The target is an HNH nuclease domain-containing protein from the Sinorhizobium/Ensifer group.

Target sequence: MRHYNGRCVVSNFAVAEVLEAAHIVPFSEDTQLRDDPRNGLLLRRDLHSLFDALMLSIHHKTGQLHVAPVLDNSPYSKLKGKVIRHFADRQLLKTHFQVFANKWSMEL

Starting nanobody, numbered sequentially along the chain: QVQLVESGGGLVQAGGSLRLSCGASGTIDLVIRMGWYRQASGKQRELVASINVFRRTNYADSVKGRFTISRDNAKNTVYLQMNSLKPEDTAVYYCKAIVLLDMREFSYWGQGTQVTVSS

Computed backbone of the complex, before any changes:
């Protein structure tokens, strides 16, 4: 939370009541991973849900947000290509992005 | 199907060294944590050492300073360097891995490798 100045990394929204700490990879069996900022992103609740559902992902090299094709007719499609400032680990983002890209048959 | 293959166990004299390795095979998106547990005859299985994706480690108090865990992410392999071995380190050593498959967590155990330290 503190590394992101109370703002969603995608929308820049700062209303704390709708912000959540999203974990890039699960932490249920690794408590050290739970609290490590390299496994976290601060996201608005709807964006957190989409990230967890593999409908949004951040490319590990470019930092660009990718949006699943199923959302092309939604307001979320306007987020495509936005460069995201984050403190997340590149390997964790790579893993998330690879699974995302495979799910939607997108280029890696 | 993920499989863990352990190696490096055996018989060694007190004061000696052994290096255990455990490779995870199969389609794996990411290895979250790997580690070693041991079970001496008549005792419960206990954590010896573990290392996570960020290389943060946990050690049992009884092995700190003597054992070192490391990982090779390219090979999905974990190593346990065991120095200054004592008879009380005698046990079956089991590899455990927590992995992601399709962004979901799964745990796997190896079949175990015997380490025997003679006085």
């Amino acid at each position: 939370m503190r590394h992101y100045n109370g703002r969603c990394v995608v929308s820049n929204f700062a209303v704390a009541e709708v912000l959540e700490a999203a974990h890039i990879v699960p932490f249920s069996e690794d408590t050290q991973l739970r609290d490590d900022p390299r496994n976290g992103l601060l996201l608005r609740r709807d964006l957190h849900s989409l990230f967890d559902a593999l409908m949004l992902s951040i490319h590990h090299k470019t930092g660009q947000l990718h949006v699943a094709p199923v959302l092309d007719n939604s307001p979320y499609s306007k987020l495509k290509g936005k460069v995201i400032r984050h403190f997340a680990d590149r390997q964790l983002l790579k893993t998330h992005f690879q699974v995302f890209a495979n799910k939607w048959s997108m280029e890696l | 199907q993920v499989q863990l293959v352990e190696s490096g166990g055996g018989l060694v004299q007190a004061g000696g060294s052994l290096r255990l390795s455990c490779g995870a095979s199969g389609t794996i998106d990411l290895v979250i944590r790997m580690g070693w547990y041991r079970q001496a005859s008549g005792k419960q299985r206990e954590l010896v050492a573990s290392i996570n994706v960020f290389r943060r480690t946990n050690y049992a108090d009884s092995v700190k300073g003597r054992f070192t865990i490391s990982r090779d992410n390219a090979k999905n392999t974990v190593y346990l360097q065991m120095n200054s071995l004592k008879p009380e380190d005698t046990a079956v050593y089991y590899c455990k891995a927590i992995v992601l498959l399709d962004m979901r967590e799964f745990s796997y155990w190896g079949q175990g490798t015997q380490v025997t330290v003679s006085s």

All structures and binding effects described here are computed, and none has been tested by experiment.

## Mutant 1: Asn58→Arg + Glu105→Pro

In the starting nanobody, the initial reference, Asn58 of CDR2 hydrogen-bonds to target Gln32, while Glu105 of CDR3 rests against target Pro26 and hydrogen-bonds to Ser28. With both replaced, predicted binding is essentially unaffected, and the reference stands. Arg58 bonds to target Thr31 instead, and Pro105 retains only the Pro26 contact. The original bonds may matter little, or the changes may offset each other.

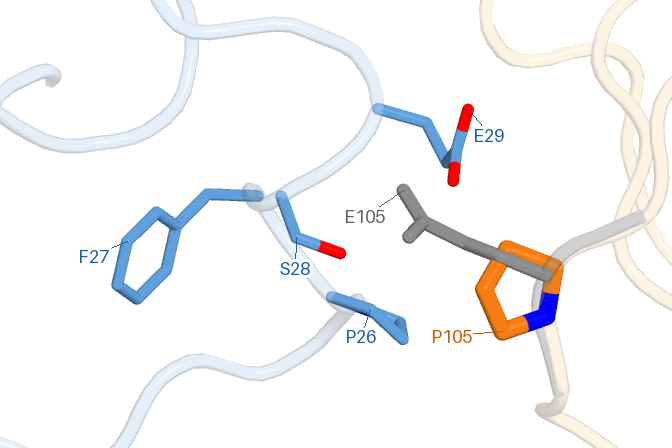
Glu105→Pro beside target Pro26, Ser28 and Glu29, with the old side chain gray, the new one orange and target residues blue. These views use one predicted model apiece and draw its polar contacts as dashes; the description keeps to bonds found in a majority of the models.

## Mutant 2: Leu30→Phe + Val53→Leu

Leu30 of CDR1 lies against target Gln91 and Thr95, and Val53 of CDR2 against Leu92 of the same helix. Replacing both is predicted to make a far looser partner, and the pair is dropped. No reliable binding geometry emerges. Larger side chains may crowd this helix, although neither can be singled out.

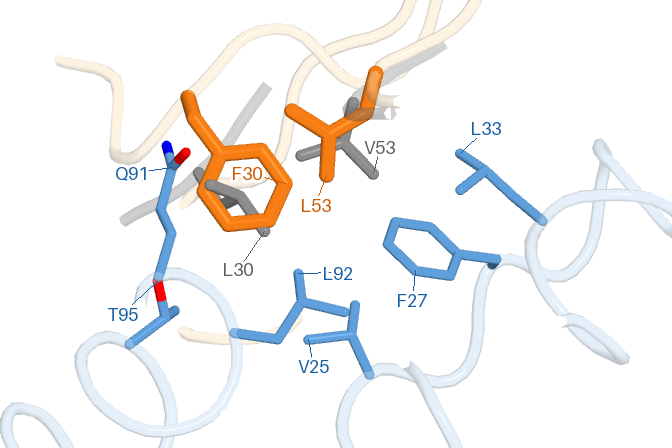
Leu30→Phe + Val53→Leu near target Gln91, Leu92 and Thr95.

## Mutant 3: Leu100→Trp

Leu100 of CDR3 covers target Val25 and Pro26. The mutant is expected to bind less tightly than the reference, which is retained. Trp100 touches the same residues and binder Leu30 gains target Leu92, but binder Ile32 and Met103 lose Val25, and Ile98 loses Glu29. In this background, the bulky indole seems to displace its neighbors without reaching new surface.

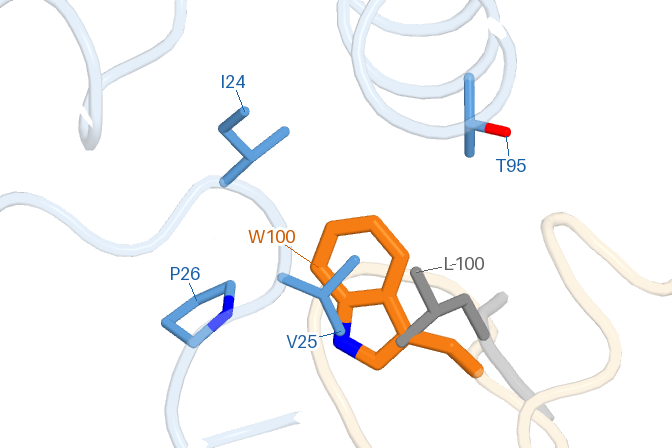
Leu100→Trp with target Ile24, Val25, Pro26 and Thr95.

## Mutant 4: Arg56→Asn

Arg56 of CDR2 contacts target Gln32 and forms a salt bridge with Asp36, close to the positive charge of target Arg38. The prediction is a gain in affinity, and this mutant becomes the reference. Asn56 keeps only the Gln32 contact, while binder Arg33 loses packing against target Asp30 and Asn58 loses its bond to Gln32. Relief of the repulsion from Arg38 plausibly outweighs these losses, salt bridge included.

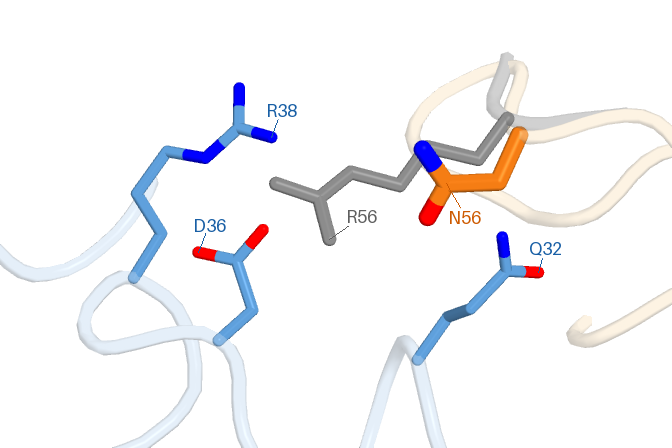
Arg56→Asn among target Gln32, Asp36 and Arg38.

## Mutant 5: Phe54→Tyr

Phe54 of CDR2 sits among target Leu33, Asp36, Arg38, Asp89 and Leu92. With tyrosine here, modeled binding suffers, so the reference is kept. Tyr54 loses Leu92; elsewhere, binder Ile32 leaves target Val25, Glu105 leaves Pro26, and Asn52 no longer bonds to Asp30. Despite the charged residues lining this site, the added hydroxyl appears to fit poorly and may shift the binder.

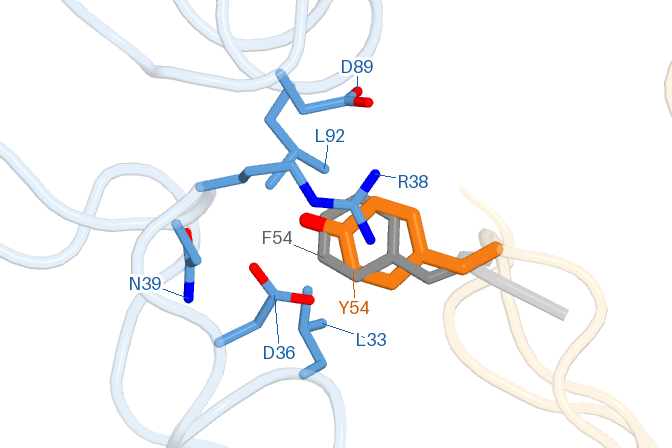
Phe54→Tyr among target Leu33, Asp36, Arg38, Asp89 and Leu92.

## Mutant 6: Phe54→Leu + Leu100→Trp

Binder Phe54 occupies the site between target Leu33 and Leu92, and Leu100 covers target Val25 and Pro26. Together, the replacements are predicted to make a tighter partner, which becomes the reference.

Leu54 preserves the phenylalanine's contacts and adds a backbone hydrogen bond to target Arg38, while Trp100 extends to Thr95. Binder Met103 trades target Val25 and Leu54 for Pro26, Ile32 loses Val25, and Glu105 bonds to the Glu29 backbone. Since Trp100 alone was unfavorable in an earlier background, leucine may drive the gain or let the indole settle differently.

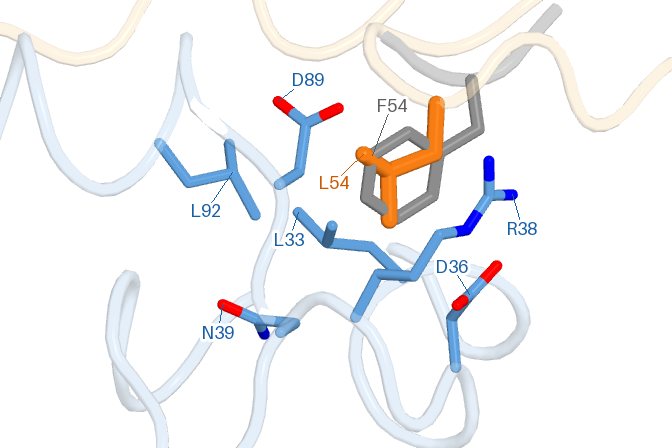
Phe54→Leu among target Leu33, Asp36, Arg38, Asp89 and Leu92.

## Mutant 7: Ile32→Ala + Glu105→Thr

Ile32 of CDR1 touches target Asp30 and Leu33, and Glu105 hydrogen-bonds to target Ser28 and the Glu29 backbone. The mutant should, by prediction, bind less tightly and is set aside. Both new residues contact target Phe27 instead, as does binder Ile98, and Leu30 gains Val25. These contacts apparently cannot make up for the lost isoleucine bulk, glutamate bonds, or both.

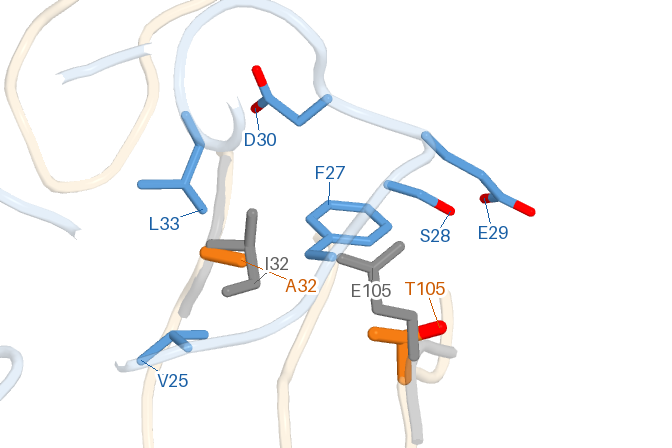
Ile32→Ala + Glu105→Thr near target Phe27, Ser28, Glu29, Asp30 and Leu33.

## Mutant 8: Asp29→Arg + Asn52→Asp

Asp29 of CDR1 grazes target Thr95 and Val99, and Asn52 of CDR2 hydrogen-bonds to target Asp30. A large loss in affinity is predicted, and neither replacement is kept. Arg29 meets Thr95 and Val99 more fully, but Asp52, now against target Leu33, puts a negative charge beside Asp30. Binder Ile32 shifts from Leu33 to Phe27, and Trp100 loses Pro26. Trading a hydrogen bond for repulsion is the likeliest cause, though it is not tested separately.

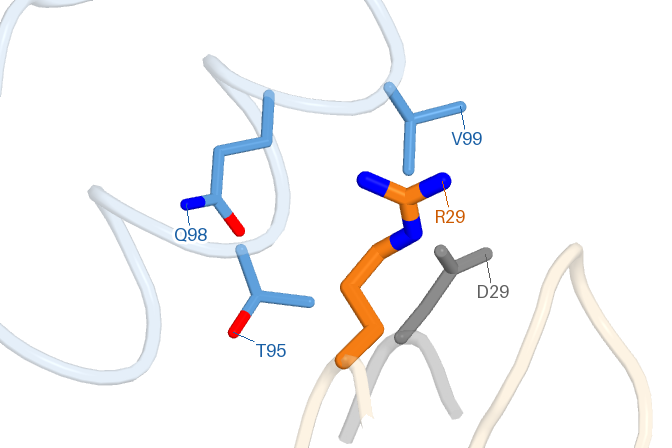
Asp29→Arg beside target Thr95, Gln98 and Val99.

## Mutant 9: Asp29→Asn + Thr57→Val

Binder Asp29 only brushes target Thr95 and Val99, as Thr57 of CDR2 does target Gln32. Computed binding is about the same after their replacement, leaving the reference in place. The new contacts are equally faint, suggesting that neither the charge at 29 nor the hydroxyl at 57 contributes much.

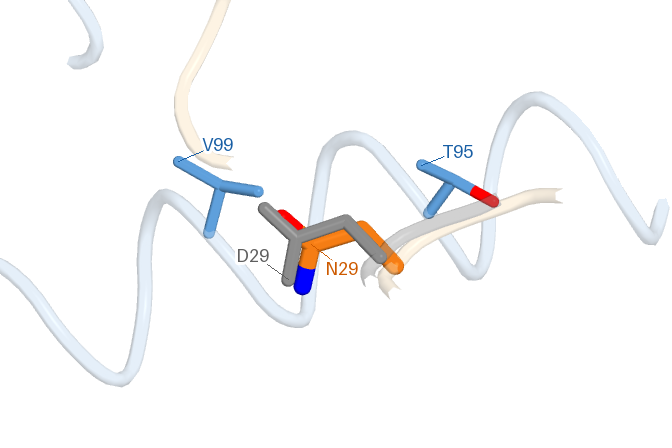
Asp29→Asn beside target Thr95 and Val99.

## Mutant 10: Leu54→Asp + Glu105→Gln

Binder Leu54 fills the site lined by target Leu33, Asp36, Arg38, Asp89 and Leu92, while Glu105 bonds to target Ser28 and Glu29. The mutant is modeled as a much looser partner and is discarded. Its placement on the target is uncertain. Burying a carboxylate near target Asp36 and Asp89 is probably more disruptive than the conservative change at 105.

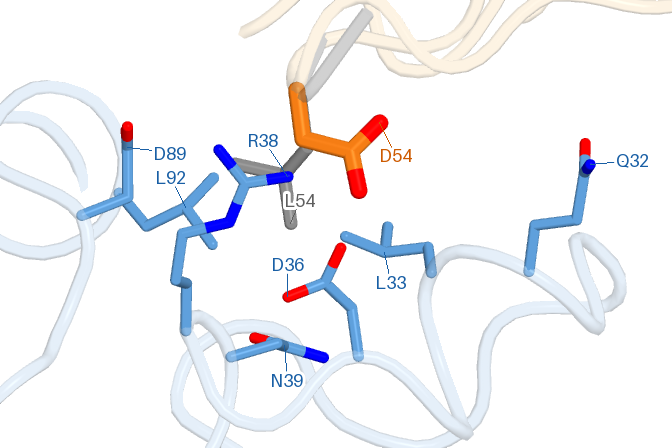
Leu54→Asp, overlaid on the reference pose, among target Leu33, Asp36, Arg38, Asp89 and Leu92.

## Mutant 11: Arg33→Leu + Met103→Phe

Arg33 of CDR1 forms a salt bridge with target Asp30 and a hydrogen bond with Gln32; Met103 of CDR3 touches target Pro26. Binding is expected to be weaker than that of the reference, which stays. Binder Leu33 meets target Phe27, Phe103 reaches target Leu54, His96 and Val99, and Glu105 detaches from Ser28. The new packing may not repay the loss of the arginine's polar bonds, though the phenylalanine could also be responsible.

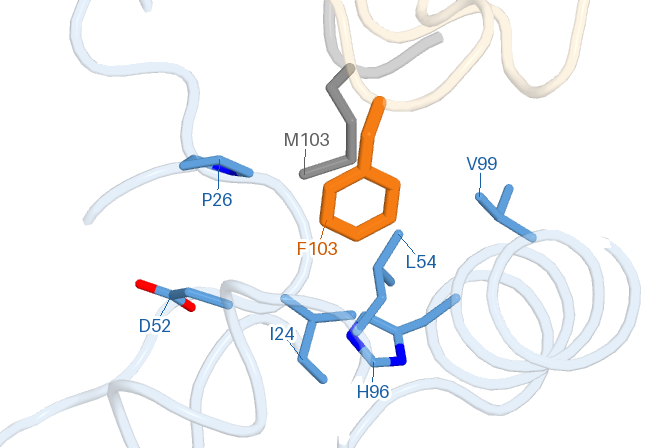
Met103→Phe near target Pro26, Leu54, His96 and Val99.

## Mutant 12: Leu30→Ile + Leu54→Thr

Binder Leu30 rests on target Gln91 and Thr95, and binder Leu54 reaches target Leu33 and Leu92 within its site. The estimate is a loss in affinity, so the pair is not adopted. Ile30 adds Leu92. Thr54 keeps the backbone bond to Arg38 but loses both target leucines. Thr54 and Asn56 now bond to target Asp36, and Trp100 to the Pro26 backbone, yet these hydrogen bonds seem a poor substitute for hydrophobic filling.

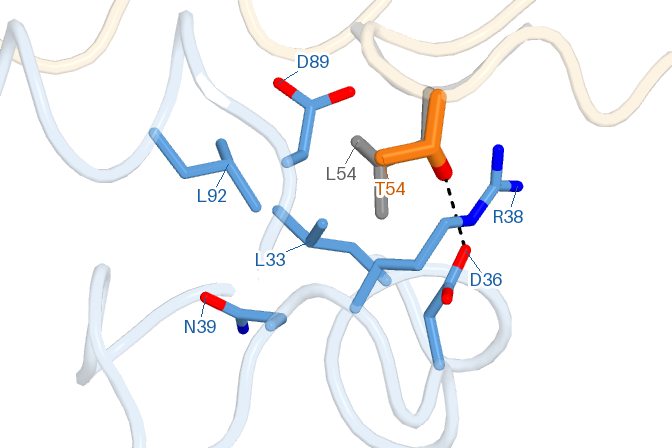
Leu54→Thr among target Leu33, Asp36, Arg38, Asp89 and Leu92.

## Mutant 13: Arg33→Phe + Leu54→Asp

Binder Arg33 engages target Asp30 and Gln32, and binder Leu54 nestles between target Leu33 and Leu92. With both replaced, predicted binding suffers severely, and the reference is unchanged. The complex has no dependable arrangement, as in mutant 10, which shares Asp54. This strengthens the case against an acid there, although removing the Arg33 salt bridge may contribute.

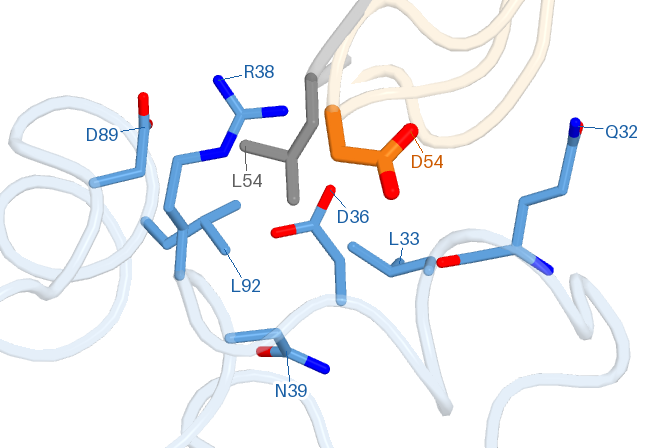
Leu54→Asp, superimposed on the reference pose, near target Leu33, Asp36, Arg38, Asp89 and Leu92.

## Mutant 14: Asn58→Arg + Glu105→Gly

In the reference, binder Asn58 hydrogen-bonds to target Gln32, and Glu105 to target Ser28 and the Glu29 backbone. The target is predicted to find this mutant a tighter partner, and it becomes the reference.

Arg58 bonds to target Thr31 and lies along Gln32, while Gly105 merely skims Phe27. The binder's Thr57 backbone gains a hydrogen bond to Gln32, framework Asn73 gains one to Gln91, and Ile32 moves from Leu33 to Phe27. Arg58 brought no net gain alongside Pro105, so the benefit may depend on glycine's flexibility or on the intervening replacements.

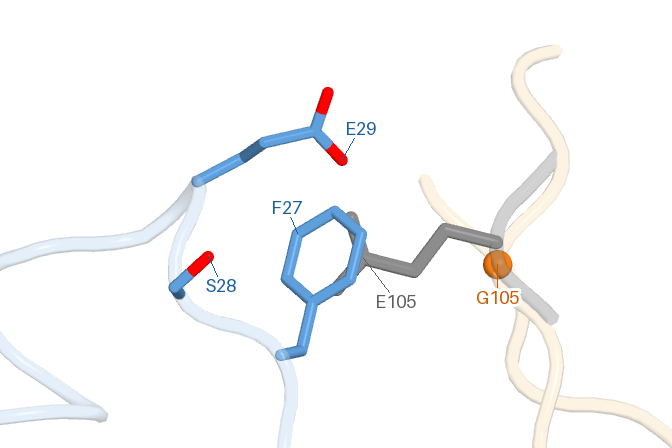
Glu105→Gly beside target Phe27, Ser28 and Glu29.

## Mutant 15: Leu54→Val + Arg58→Gln

Binder Leu54 contacts target Leu33, Asp36, Arg38, Asp89 and Leu92, and Arg58 engages target Thr31 and Gln32. In the model, the mutant binds less tightly, and it is not carried forward. Val54 loses packing against Arg38 but keeps the backbone bond, and Gln58 hardly reaches Gln32. Binder Val53 gains target Leu33 and Gln91, while Asn73 loses its Gln91 bond. Valine may underfill the site, with the lost Thr31 bond a possible further cost.

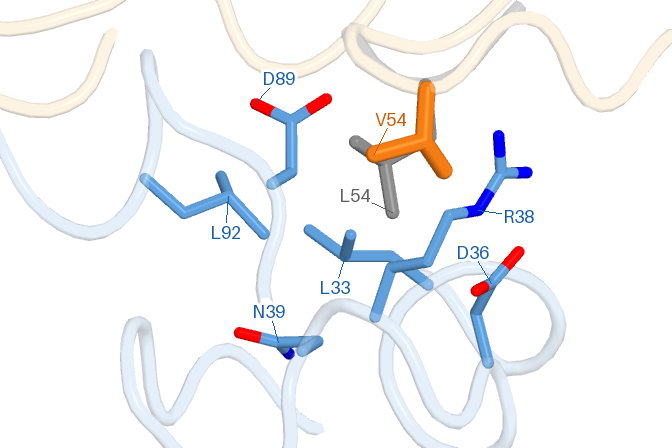
Leu54→Val among target Leu33, Asp36, Arg38, Asp89 and Leu92.

## Mutant 16: Asn52→Ser + Asn56→Leu

Binder Asn52 lightly touches target Asp30, Gln32 and Leu33, and Asn56 lies against Gln32. The calculation points to a large loss in affinity, and the reference holds. Ser52 has no persistent contact, while Leu56 meets Gln32 and Asp36. Binder Asn73 loses its bond to target Gln91, Trp100 loses Phe27, and Met103 loses Pro26. A nonpolar group beside Asp36, or weaker support for CDR2, could unsettle the whole interface.

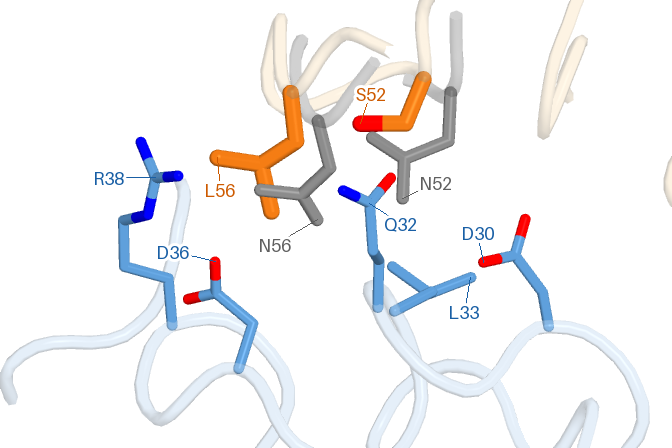
Asn52→Ser + Asn56→Leu near target Asp30, Gln32, Leu33 and Asp36.

## Mutant 17: Leu30→Ser + Trp100→Leu

Binder Leu30 touches target Gln91, and Trp100 spans target Val25, Pro26 and Phe27. Predicted binding suffers greatly on their replacement, and both are left as they were. Ser30 contacts Thr95 instead, and Leu100 reaches only Val25. Binder Asp29 gains target Val99, but the Asn73 bond to Gln91 and the Met103 contact with Pro26 disappear. Reduced hydrophobic coverage is a likely cause; tryptophan may suit this background better than the starting one, though its share is unresolved.

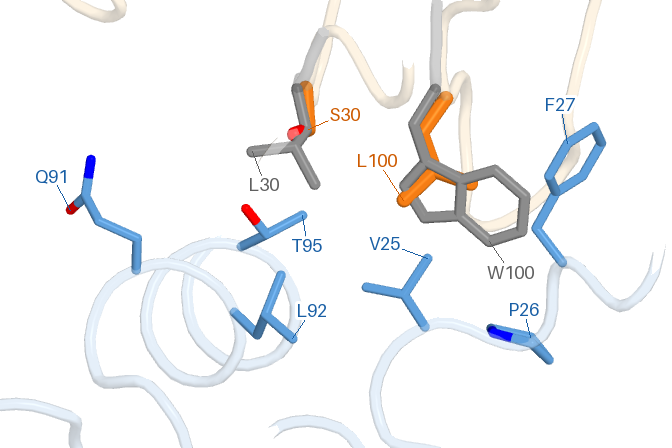
Leu30→Ser + Trp100→Leu near target Val25, Pro26, Phe27, Gln91 and Thr95.

## Mutant 18: Asp29→Leu

Binder Asp29 makes only glancing contact with target Thr95 and Val99. With leucine here, the nanobody is expected to be an equivalent partner, so the reference remains. Leu29 lies against Thr95 and Gln98, but this position probably sits too far toward the rim for extra packing to matter.

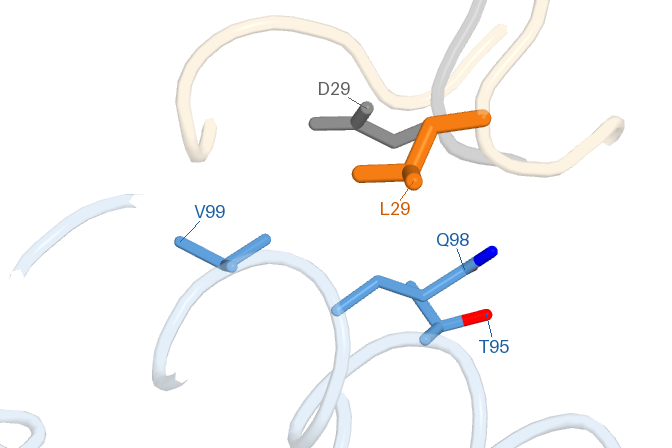
Asp29→Leu beside target Thr95, Gln98 and Val99.

## Mutant 19: Thr57→Leu + Arg58→Gly

Binder Thr57 bonds through its backbone to target Gln32, and Arg58 contacts target Thr31 and Gln32. The mutant is predicted to bind about as well as the reference, which is retained. Leu57 preserves the backbone bond, whereas Gly58 makes no lasting contact. Unless leucine compensates, the arginine's contacts appear dispensable.

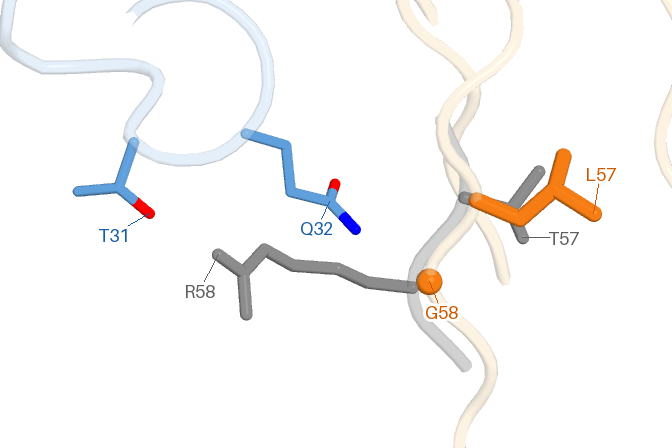
Thr57→Leu + Arg58→Gly beside target Thr31 and Gln32.

## Final design and target preferences

The best design is mutant 14, carrying Phe54→Leu + Arg56→Asn + Asn58→Arg + Leu100→Trp + Glu105→Gly. It has a confidently modeled interface and is predicted to bind far better than the starting nanobody.

Final sequence: QVQLVESGGGLVQAGGSLRLSCGASGTIDLVIRMGWYRQASGKQRELVASINVLRNTRYADSVKGRFTISRDNAKNTVYLQMNSLKPEDTAVYYCKAIVWLDMRGFSYWGQGTQVTVSS

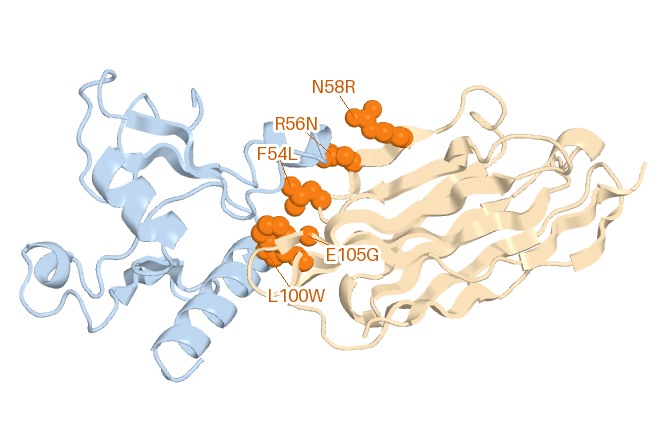
The final complex, with the target pale blue, the binder pale orange and side chains that differ from the start as orange spheres.

The predictions favor leucine at binder position 54, filling the site between target Leu33 and Leu92 with a backbone bond to Arg38. Tyrosine is disfavored there, as are mutants carrying valine, threonine and especially aspartate. Position 56 appears to suit a neutral, polar side chain that avoids repelling target Arg38.

On evidence mostly from paired replacements, the models also favor Arg33 opposite target Asp30, asparagine rather than an acid at 52, and moderately sized aliphatic residues at 30 and 53 against the target's Gln91 helix. Binder Ile32, Ile98, Trp100 and Met103 cover the target loop from Val25 to Phe27, with tryptophan favored only in combination with other replacements. Glycine suits position 105 in the final background, while 29, 57 and 58 appear comparatively tolerant. The main things to avoid are like charges in close contact, added bulk at 30 and 53 together, and trading hydrophobic filling at 54 for hydrogen bonds.